# Mutations in a nanobody against a Cyanovirin-N domain

A protein surface made of exposed strands, with acidic, basic and amide side chains close together, poses a chemical problem: a binder must replace the water around these groups with suitable partners without crowding like charges. The target here, a Cyanovirin-N domain-containing protein from Staphylotrichum, presented such a surface to a nanobody (VHH).

Target sequence: MESFSNFHTSAKDIRVEEGHILAARLYDPLDKRSHYTSIDLNHCIGNVDGHFQWGAENFTESAENIRLSLEGPDSVPMLHAELKNSRGQFVDAEVNLSEHIGNRDASFLLDPECRPRSSM

Starting nanobody: DVQLQASGGGSVQAGGSLRLSCVASQNIFDFIDIGWYRQVPGSQRERVALIQGGKPEAAGSVEGRFTISRDNAKNSIYLQMNNLKPEDSAVYYCRAIAEGFYWGQGTQVTVSS

Folding the sequences together gives this model.
Amino acid sequence: MESFSNFHTSAKDIRVEEGHILAARLYDPLDKRSHYTSIDLNHCIGNVDGHFQWGAENFTESAENIRLSLEGPDSVPMLHAELKNSRGQFVDAEVNLSEHIGNRDASFLLDPECRPRSSM
Amino acid sequence: DVQLQASGGGSVQAGGSLRLSCVASQNIFDFIDIGWYRQVPGSQRERVALIQGGKPEAAGSVEGRFTISRDNAKNSIYLQMNNLKPEDSAVYYCRAIAEGFYWGQGTQVTVSS
């Protein structure tokens, strides 16, 4: 059963390219193969006062040192950056990319509640 | 697994100086970056200074007062803090990026007026 979360449990070669392109080989149970696919995190994640915010956009405009880390025994895909807060300081921030992204037939499945209004 | 040990915190009067040290368990040339962050209760960790690609930088909030440096032979980085102010009071952490993110234990800096 597909869900809007936990894409990493059926993914390989998870990476973030150019600071905002989430890419992986996602497993498709229908053809039993993994396929390269990507999603642009700038279309679903922003920076609100030094915090990653799902449903906002363009977090890279005020972010530095963006890195992906596969963390814990389950290799959870954590995105790290220093985000500029409302006081102009860069603060350490992180977000679990699997919170609102799943795998549907080897395509990234974004939680509909995390789509920014401008993309509708 | 990377271990980082920070030391050198303490209490000092405003205008004073402290030097923080962070010793790494592996060769610091292997890090993508390494630096210093500080945190007061209830706030996120603020970037204070960073060495990235061998290039040291300090945050604008500590411009001209703090200097990050490294000693490759000792697998260490340092934060020289001069002209300390009460608003510099915080727990200071070193952090390294390699394949993962690694934080040292914090060291408390307290600046009295």
């Amino acid at each position: 059963m597909e869900s809007f979360s936990n894409f990493h449990t059926s993914a390989k070669d998870i990476r973030v390219e150019e600071g905002h392109i989430l890419a992986a080989r996602l497993y498709d149970p229908l053809d039993k193969r993994s396929h390269y696919t990507s999603i642009d995190l700038n279309h679903c994640i922003g920076n609100v006062d030094g915090h990653f915010q799902w449903g906002a956009e363009n977090f890279t405009e005020s972010a530095e040192n963006i890195r992906l880390s596969l963390e814990g025994p389950d290799s959870v895909p954590m995105l790290h950056a220093e985000l500029k807060n409302s006081r102009g300081q860069f603060v350490d921030a992180e977000v679990n990319l699997s919170e609102h992204i799943g795998n549907r037939d080897a395509s990234f499945l974004l939680d509909p509640e995390c789509r920014p209004r401008s993309s509708m | 697994d990377v271990q980082l040990q920070a030391s050198g915190g303490g209490s000092v009067q405003a205008g004073g100086s402290l030097r923080l040290s962070c010793v790494a368990s592996q060769n610091i040339f292997d890090f993508i970056d390494i630096g210093w962050y500080r945190q007061v209760p209830g706030s996120q960790r603020e970037r204070v200074a960073l060495i990235q690609g061998g290039k040291p930088e300090a945050a604008g909030s500590v411009e001209g007062r703090f200097t990050i440096s490294r000693d490759n032979a000792k697998n260490s980085i340092y934060l020289q803090m001069n002209n300390l102010k009460p608003e510099d009071s915080a727990v200071y952490y070193c952090r390294a990026i390699a394949e993962g993110f690694y934080w040292g234990q914090g060291t408390q800096v307290t600046v009295s007026s």

All structures and effects described here were computed by a predictive model rather than measured. Residues are numbered sequentially along each chain, not by an antibody scheme.

In the starting model, nanobody framework residues R45 and R47 made backbone hydrogen bonds with the target strand at D92 and F90, respectively. R47 also formed salt bridges with target E64 and E82, and framework residues Y37, Q44, E46 and W103 added further contacts. CDR1 and CDR2 met target N65, while CDR3 reached target R67, S69, H80, E82 and D92.

## R95W

The CDR3 mutation R95W greatly reduced predicted binding relative to the starting design. The arginine had formed salt bridges with target E82 and D92, whereas the mutant could not be placed reliably on the target. A bulky, neutral ring was probably a poor partner for these carboxylates.

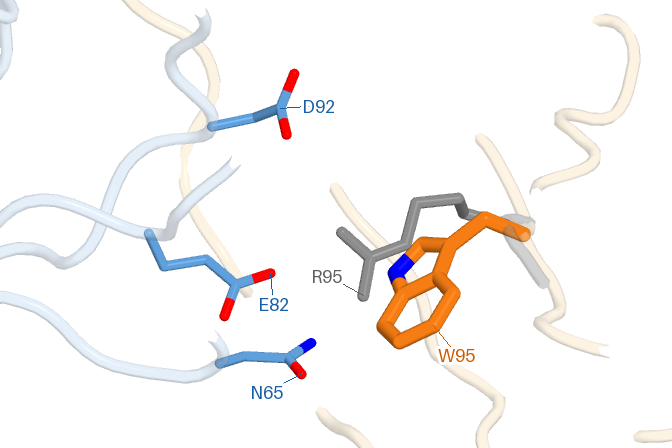
R95W is overlaid on the earlier pose near target N65, E82 and D92, with the old side chain gray, the new one orange and target residues blue. Throughout, dashed lines are the polar contacts of just the one model drawn; the text counts only contacts that most of the models share.

## F101L

F101L, also in CDR3, was predicted to be harmful. The phenylalanine had rested against target R67, S69 and H80, but leucine only grazed H80, and binder Q44 lost its hydrogen bond to target H51. The broad aromatic ring apparently covered this strand surface better than a smaller, branched side chain.

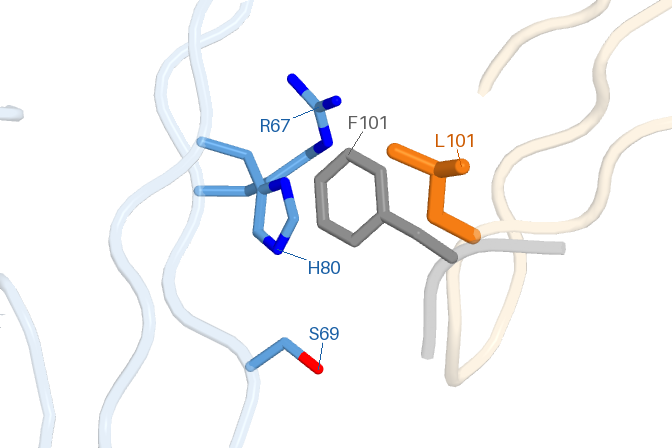
F101L is shown with target R67, S69 and H80.

## I32Q/Q52W

Combining I32Q in CDR1 with Q52W in CDR2 sharply reduced predicted binding. I32 had made only slight contact with target R67, while Q52 had hydrogen-bonded to target N65. No dependable arrangement emerged for the mutant. Tryptophan may have crowded the N65 loop, but the two mutations' effects could not be separated.

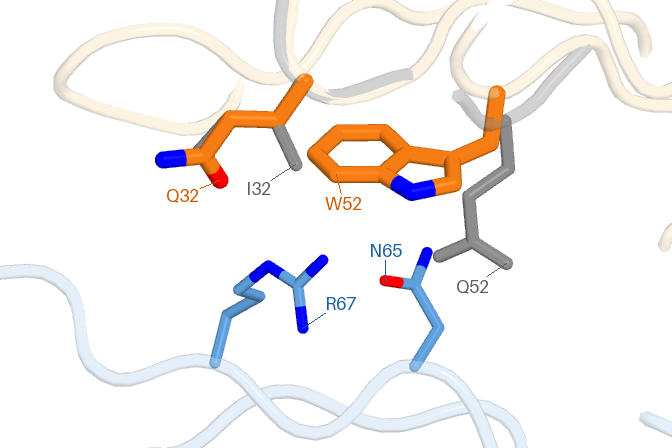
I32Q/Q52W is overlaid on the earlier pose beside target N65 and R67.

## I97N

With I97N in CDR3, predicted binding was reduced. Isoleucine had lain against target R67, whereas asparagine found no lasting partner. Binder E46 gained a hydrogen bond to target Q89, but binder Q44 and Q52 lost theirs to H51 and N65, and binder F101 no longer packed against H80. A nonpolar residue here may have helped seat the surrounding interface.

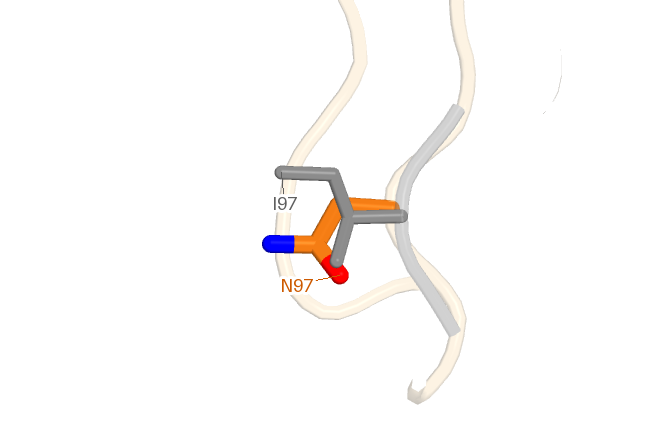
I97N is shown with the old binder overlaid on the new pose and no target residue near enough to draw.

## A58S

A58S in CDR2 left predicted binding essentially unchanged. Neither side chain made persistent contact with the target, which probably explained why the added hydroxyl mattered little. The starting nanobody remained the best design so far.

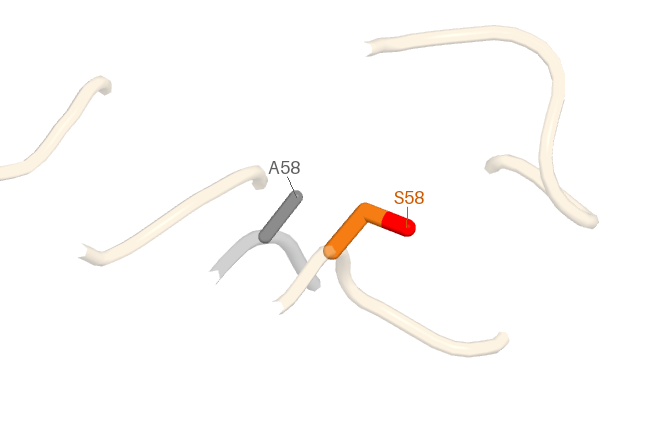
A58S is shown with no target residue close enough to draw.

## D33R

The CDR1 mutation D33R reduced predicted binding. Aspartate had hydrogen-bonded to target N65; arginine instead leaned on N65 and formed salt bridges with target E64 and E82. Meanwhile, binder Q44 and Q52 lost their hydrogen bonds to target H51 and N65. Because binder R47 already engaged both glutamates, the new bridges may have added too little to offset those losses.

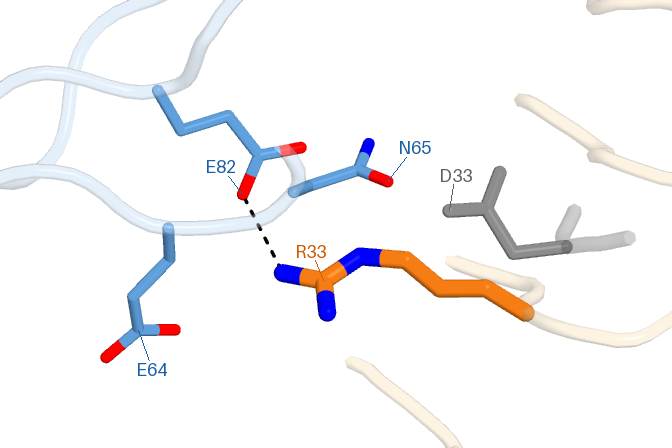
D33R is shown with target E64, N65 and E82.

## F101P

F101P was predicted to be very harmful. The phenylalanine that had covered target R67, S69 and H80 was gone, and the nanobody's placement became uncertain. Like leucine, proline lacks an aromatic face, and its constrained backbone may also have distorted CDR3.

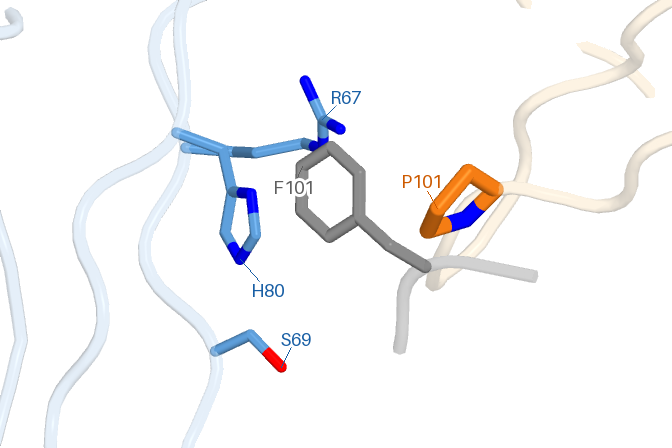
F101P is shown beside target R67, S69 and H80.

## R95K

R95K improved predicted binding and was carried forward in the best design so far. Lysine kept the salt bridges that arginine had made with target E82 and D92, so the contacts alone did not explain the gain. Its compact charged tip may have fitted these carboxylates more comfortably.

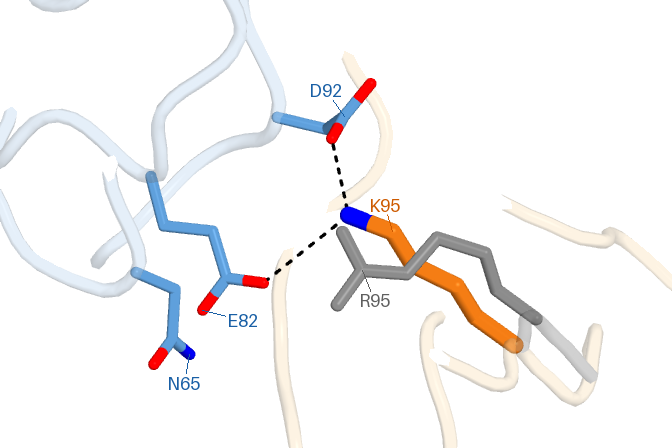
R95K is shown with target N65, E82 and D92.

## D33Q

Added to the R95K design, D33Q reduced predicted binding. In this background D33 only brushed target N65. Glutamine made a hydrogen bond to that residue, but binder Q52 lost its own, suggesting that the two glutamines competed for one partner.

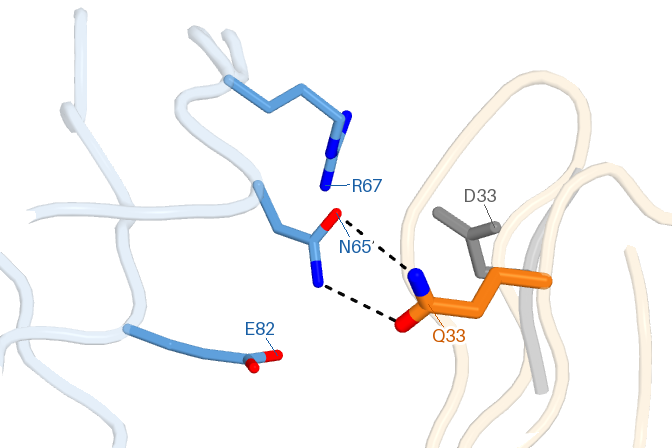
D33Q is shown with target N65, R67 and E82.

## L50G

L50G in CDR2 caused a large reduction in predicted binding and left no well-defined complex. The leucine's marginal contact with target N65 did not account for so large an effect. It may have supported neighboring binder side chains or steadied the local backbone, roles that flexible glycine would fill poorly.

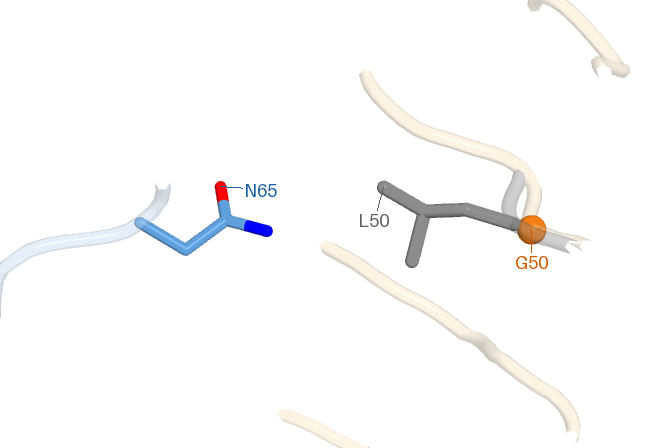
L50G is overlaid on the earlier pose near target N65.

## I97L

I97L was predicted to be harmless, but offered no advantage and was not kept. Isoleucine's packing against target R67 gave way to glancing contacts with N65 and R67. Taken with I97N, this suggested that nonpolar character mattered more here than exact shape.

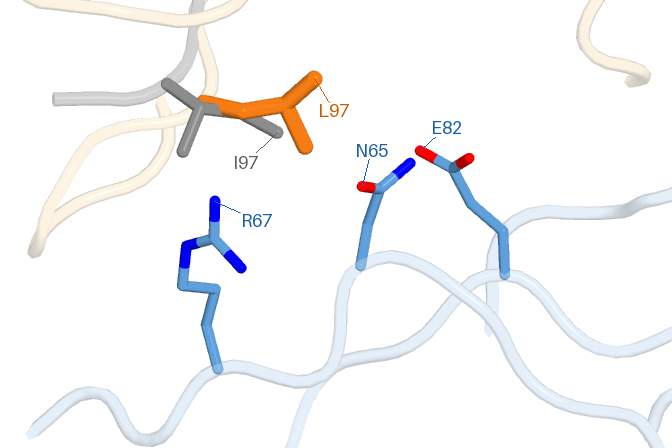
I97L is shown with target N65, R67 and E82.

## Q52K

With Q52K, predicted binding improved, making Q52K/R95K the best design so far. This CDR2 position exchanged a hydrogen bond to target N65 for a salt bridge with neighboring E64. A flexible, positively charged side chain plausibly suited this acidic loop residue.

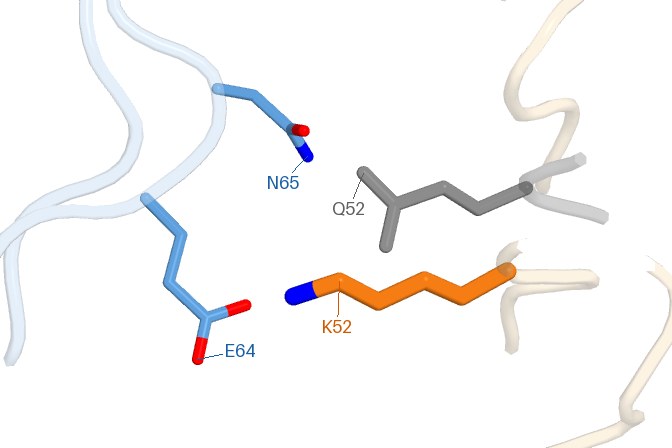
Q52K is shown with target E64 and N65.

## I32E/D33Q

The CDR1 pair I32E/D33Q was predicted to be helpful, and both mutations joined the best design so far. I32 had lacked a stable contact in this background, whereas E32 formed a salt bridge with target R67. Q33 turned a faint contact with target N65 into a hydrogen bond, although binder K52 lost its bridge to target E64.

D33Q had been unfavorable earlier, so the new charge pair may have outweighed its cost. Alternatively, replacing Q52 may have freed target N65 for Q33. Neither mutation was tested alone in this background.

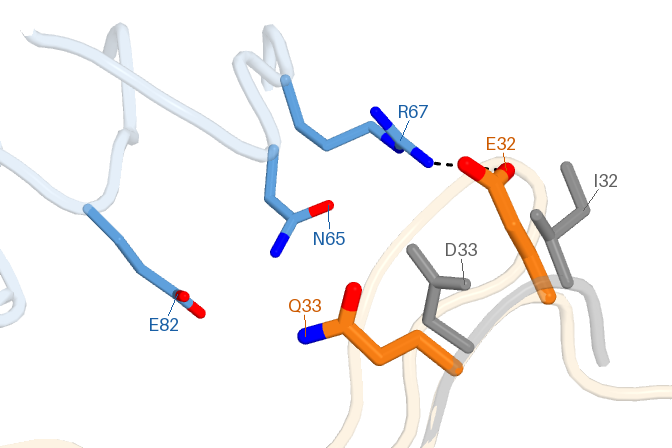
I32E/D33Q is shown with target N65, R67 and E82.

## K95W

K95W greatly reduced predicted binding. Without the lysine that had paired with target E82 and D92, the model found no convincing placement. The result echoed R95W and supported the inference that this position needed a positive charge, less bulk than tryptophan, or both.

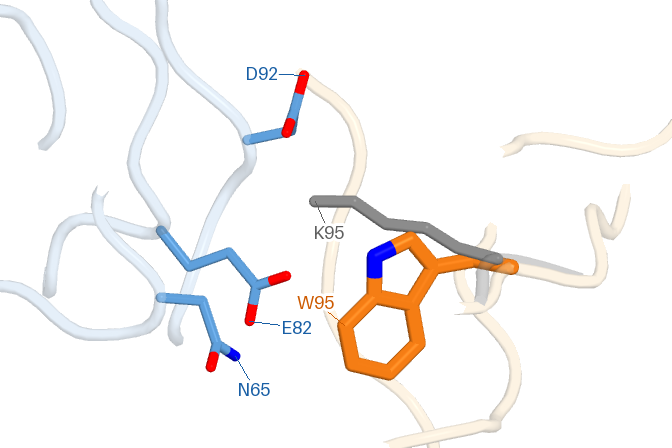
K95W is overlaid on the earlier pose near target N65, E82 and D92.

## E32T/I97V

E32T/I97V was predicted to be harmful. Threonine lost the salt bridge to target R67 and made no consistent contact in its place. Binder I97 had by now settled against target N65, and valine preserved that packing. The lost charge pair was the likelier cause, although a contribution from valine could not be excluded.

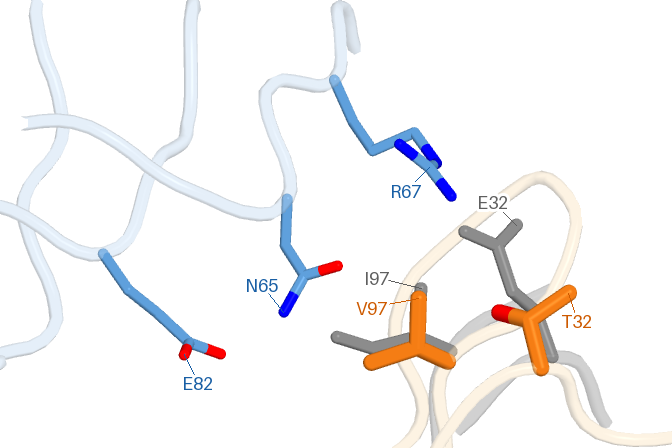
E32T/I97V is shown with target N65, R67 and E82.

## A98S/E99A

After A98S/E99A in CDR3, predicted binding was about the same, and the pair was not retained. Both positions hydrogen-bonded to target R67 through the backbone before and after mutation, which probably made their side chains less important. Binder F101 gained packing against target N65 without evident benefit.

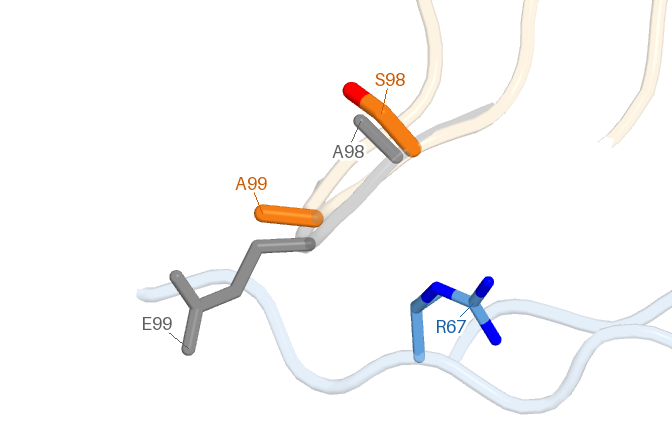
A98S/E99A is shown with target R67.

## I32E/D33Q/Q52K/R95K

The best design overall carried I32E/D33Q/Q52K/R95K. Its predicted binding was greatly improved over the start, and its interface was modelled with confidence.

Final nanobody: DVQLQASGGGSVQAGGSLRLSCVASQNIFDFEQIGWYRQVPGSQRERVALIKGGKPEAAGSVEGRFTISRDNAKNSIYLQMNNLKPEDSAVYYCKAIAEGFYWGQGTQVTVSS

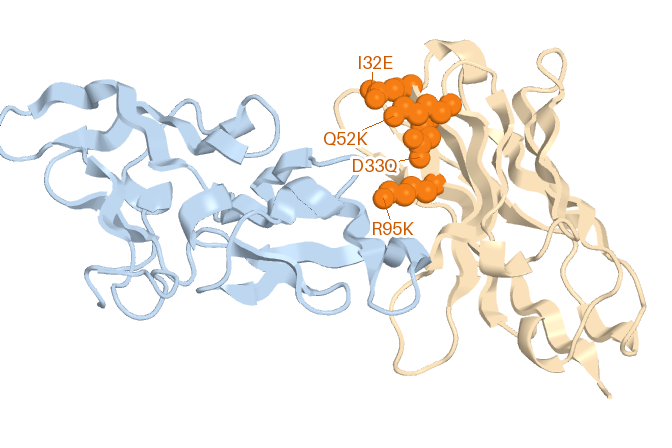
The whole final complex is shown with the target pale blue, the binder pale orange and the side chains of I32E/D33Q/Q52K/R95K as orange spheres.

The predictions favored a binder that complemented the target's charges locally while keeping its framework against the strand containing F90 and D92. Binder R45 and R47 supplied the backbone pairing, R47 bridged to target E64 and E82, and binder Y37, Q44, E46 and W103 surrounded them, although none of these positions was varied. Facing target E82 and D92, binder position 95 favored a cation, with lysine ahead of arginine.

Near target R67 and N65, the preferred combination was an acid at binder position 32 and glutamine at 33, in a design that already held lysine at 52. That lysine helped when introduced, though its salt bridge did not persist. The predictions also favored an aromatic ring at 101, an aliphatic side chain at 97 and retention of L50, while positions 58, 98 and 99 tolerated the mutations tried. They argued against tryptophan at 95, leucine or proline at 101, glycine at 50, asparagine at 97, and an arginine at 33 reaching for target acids that already had partners.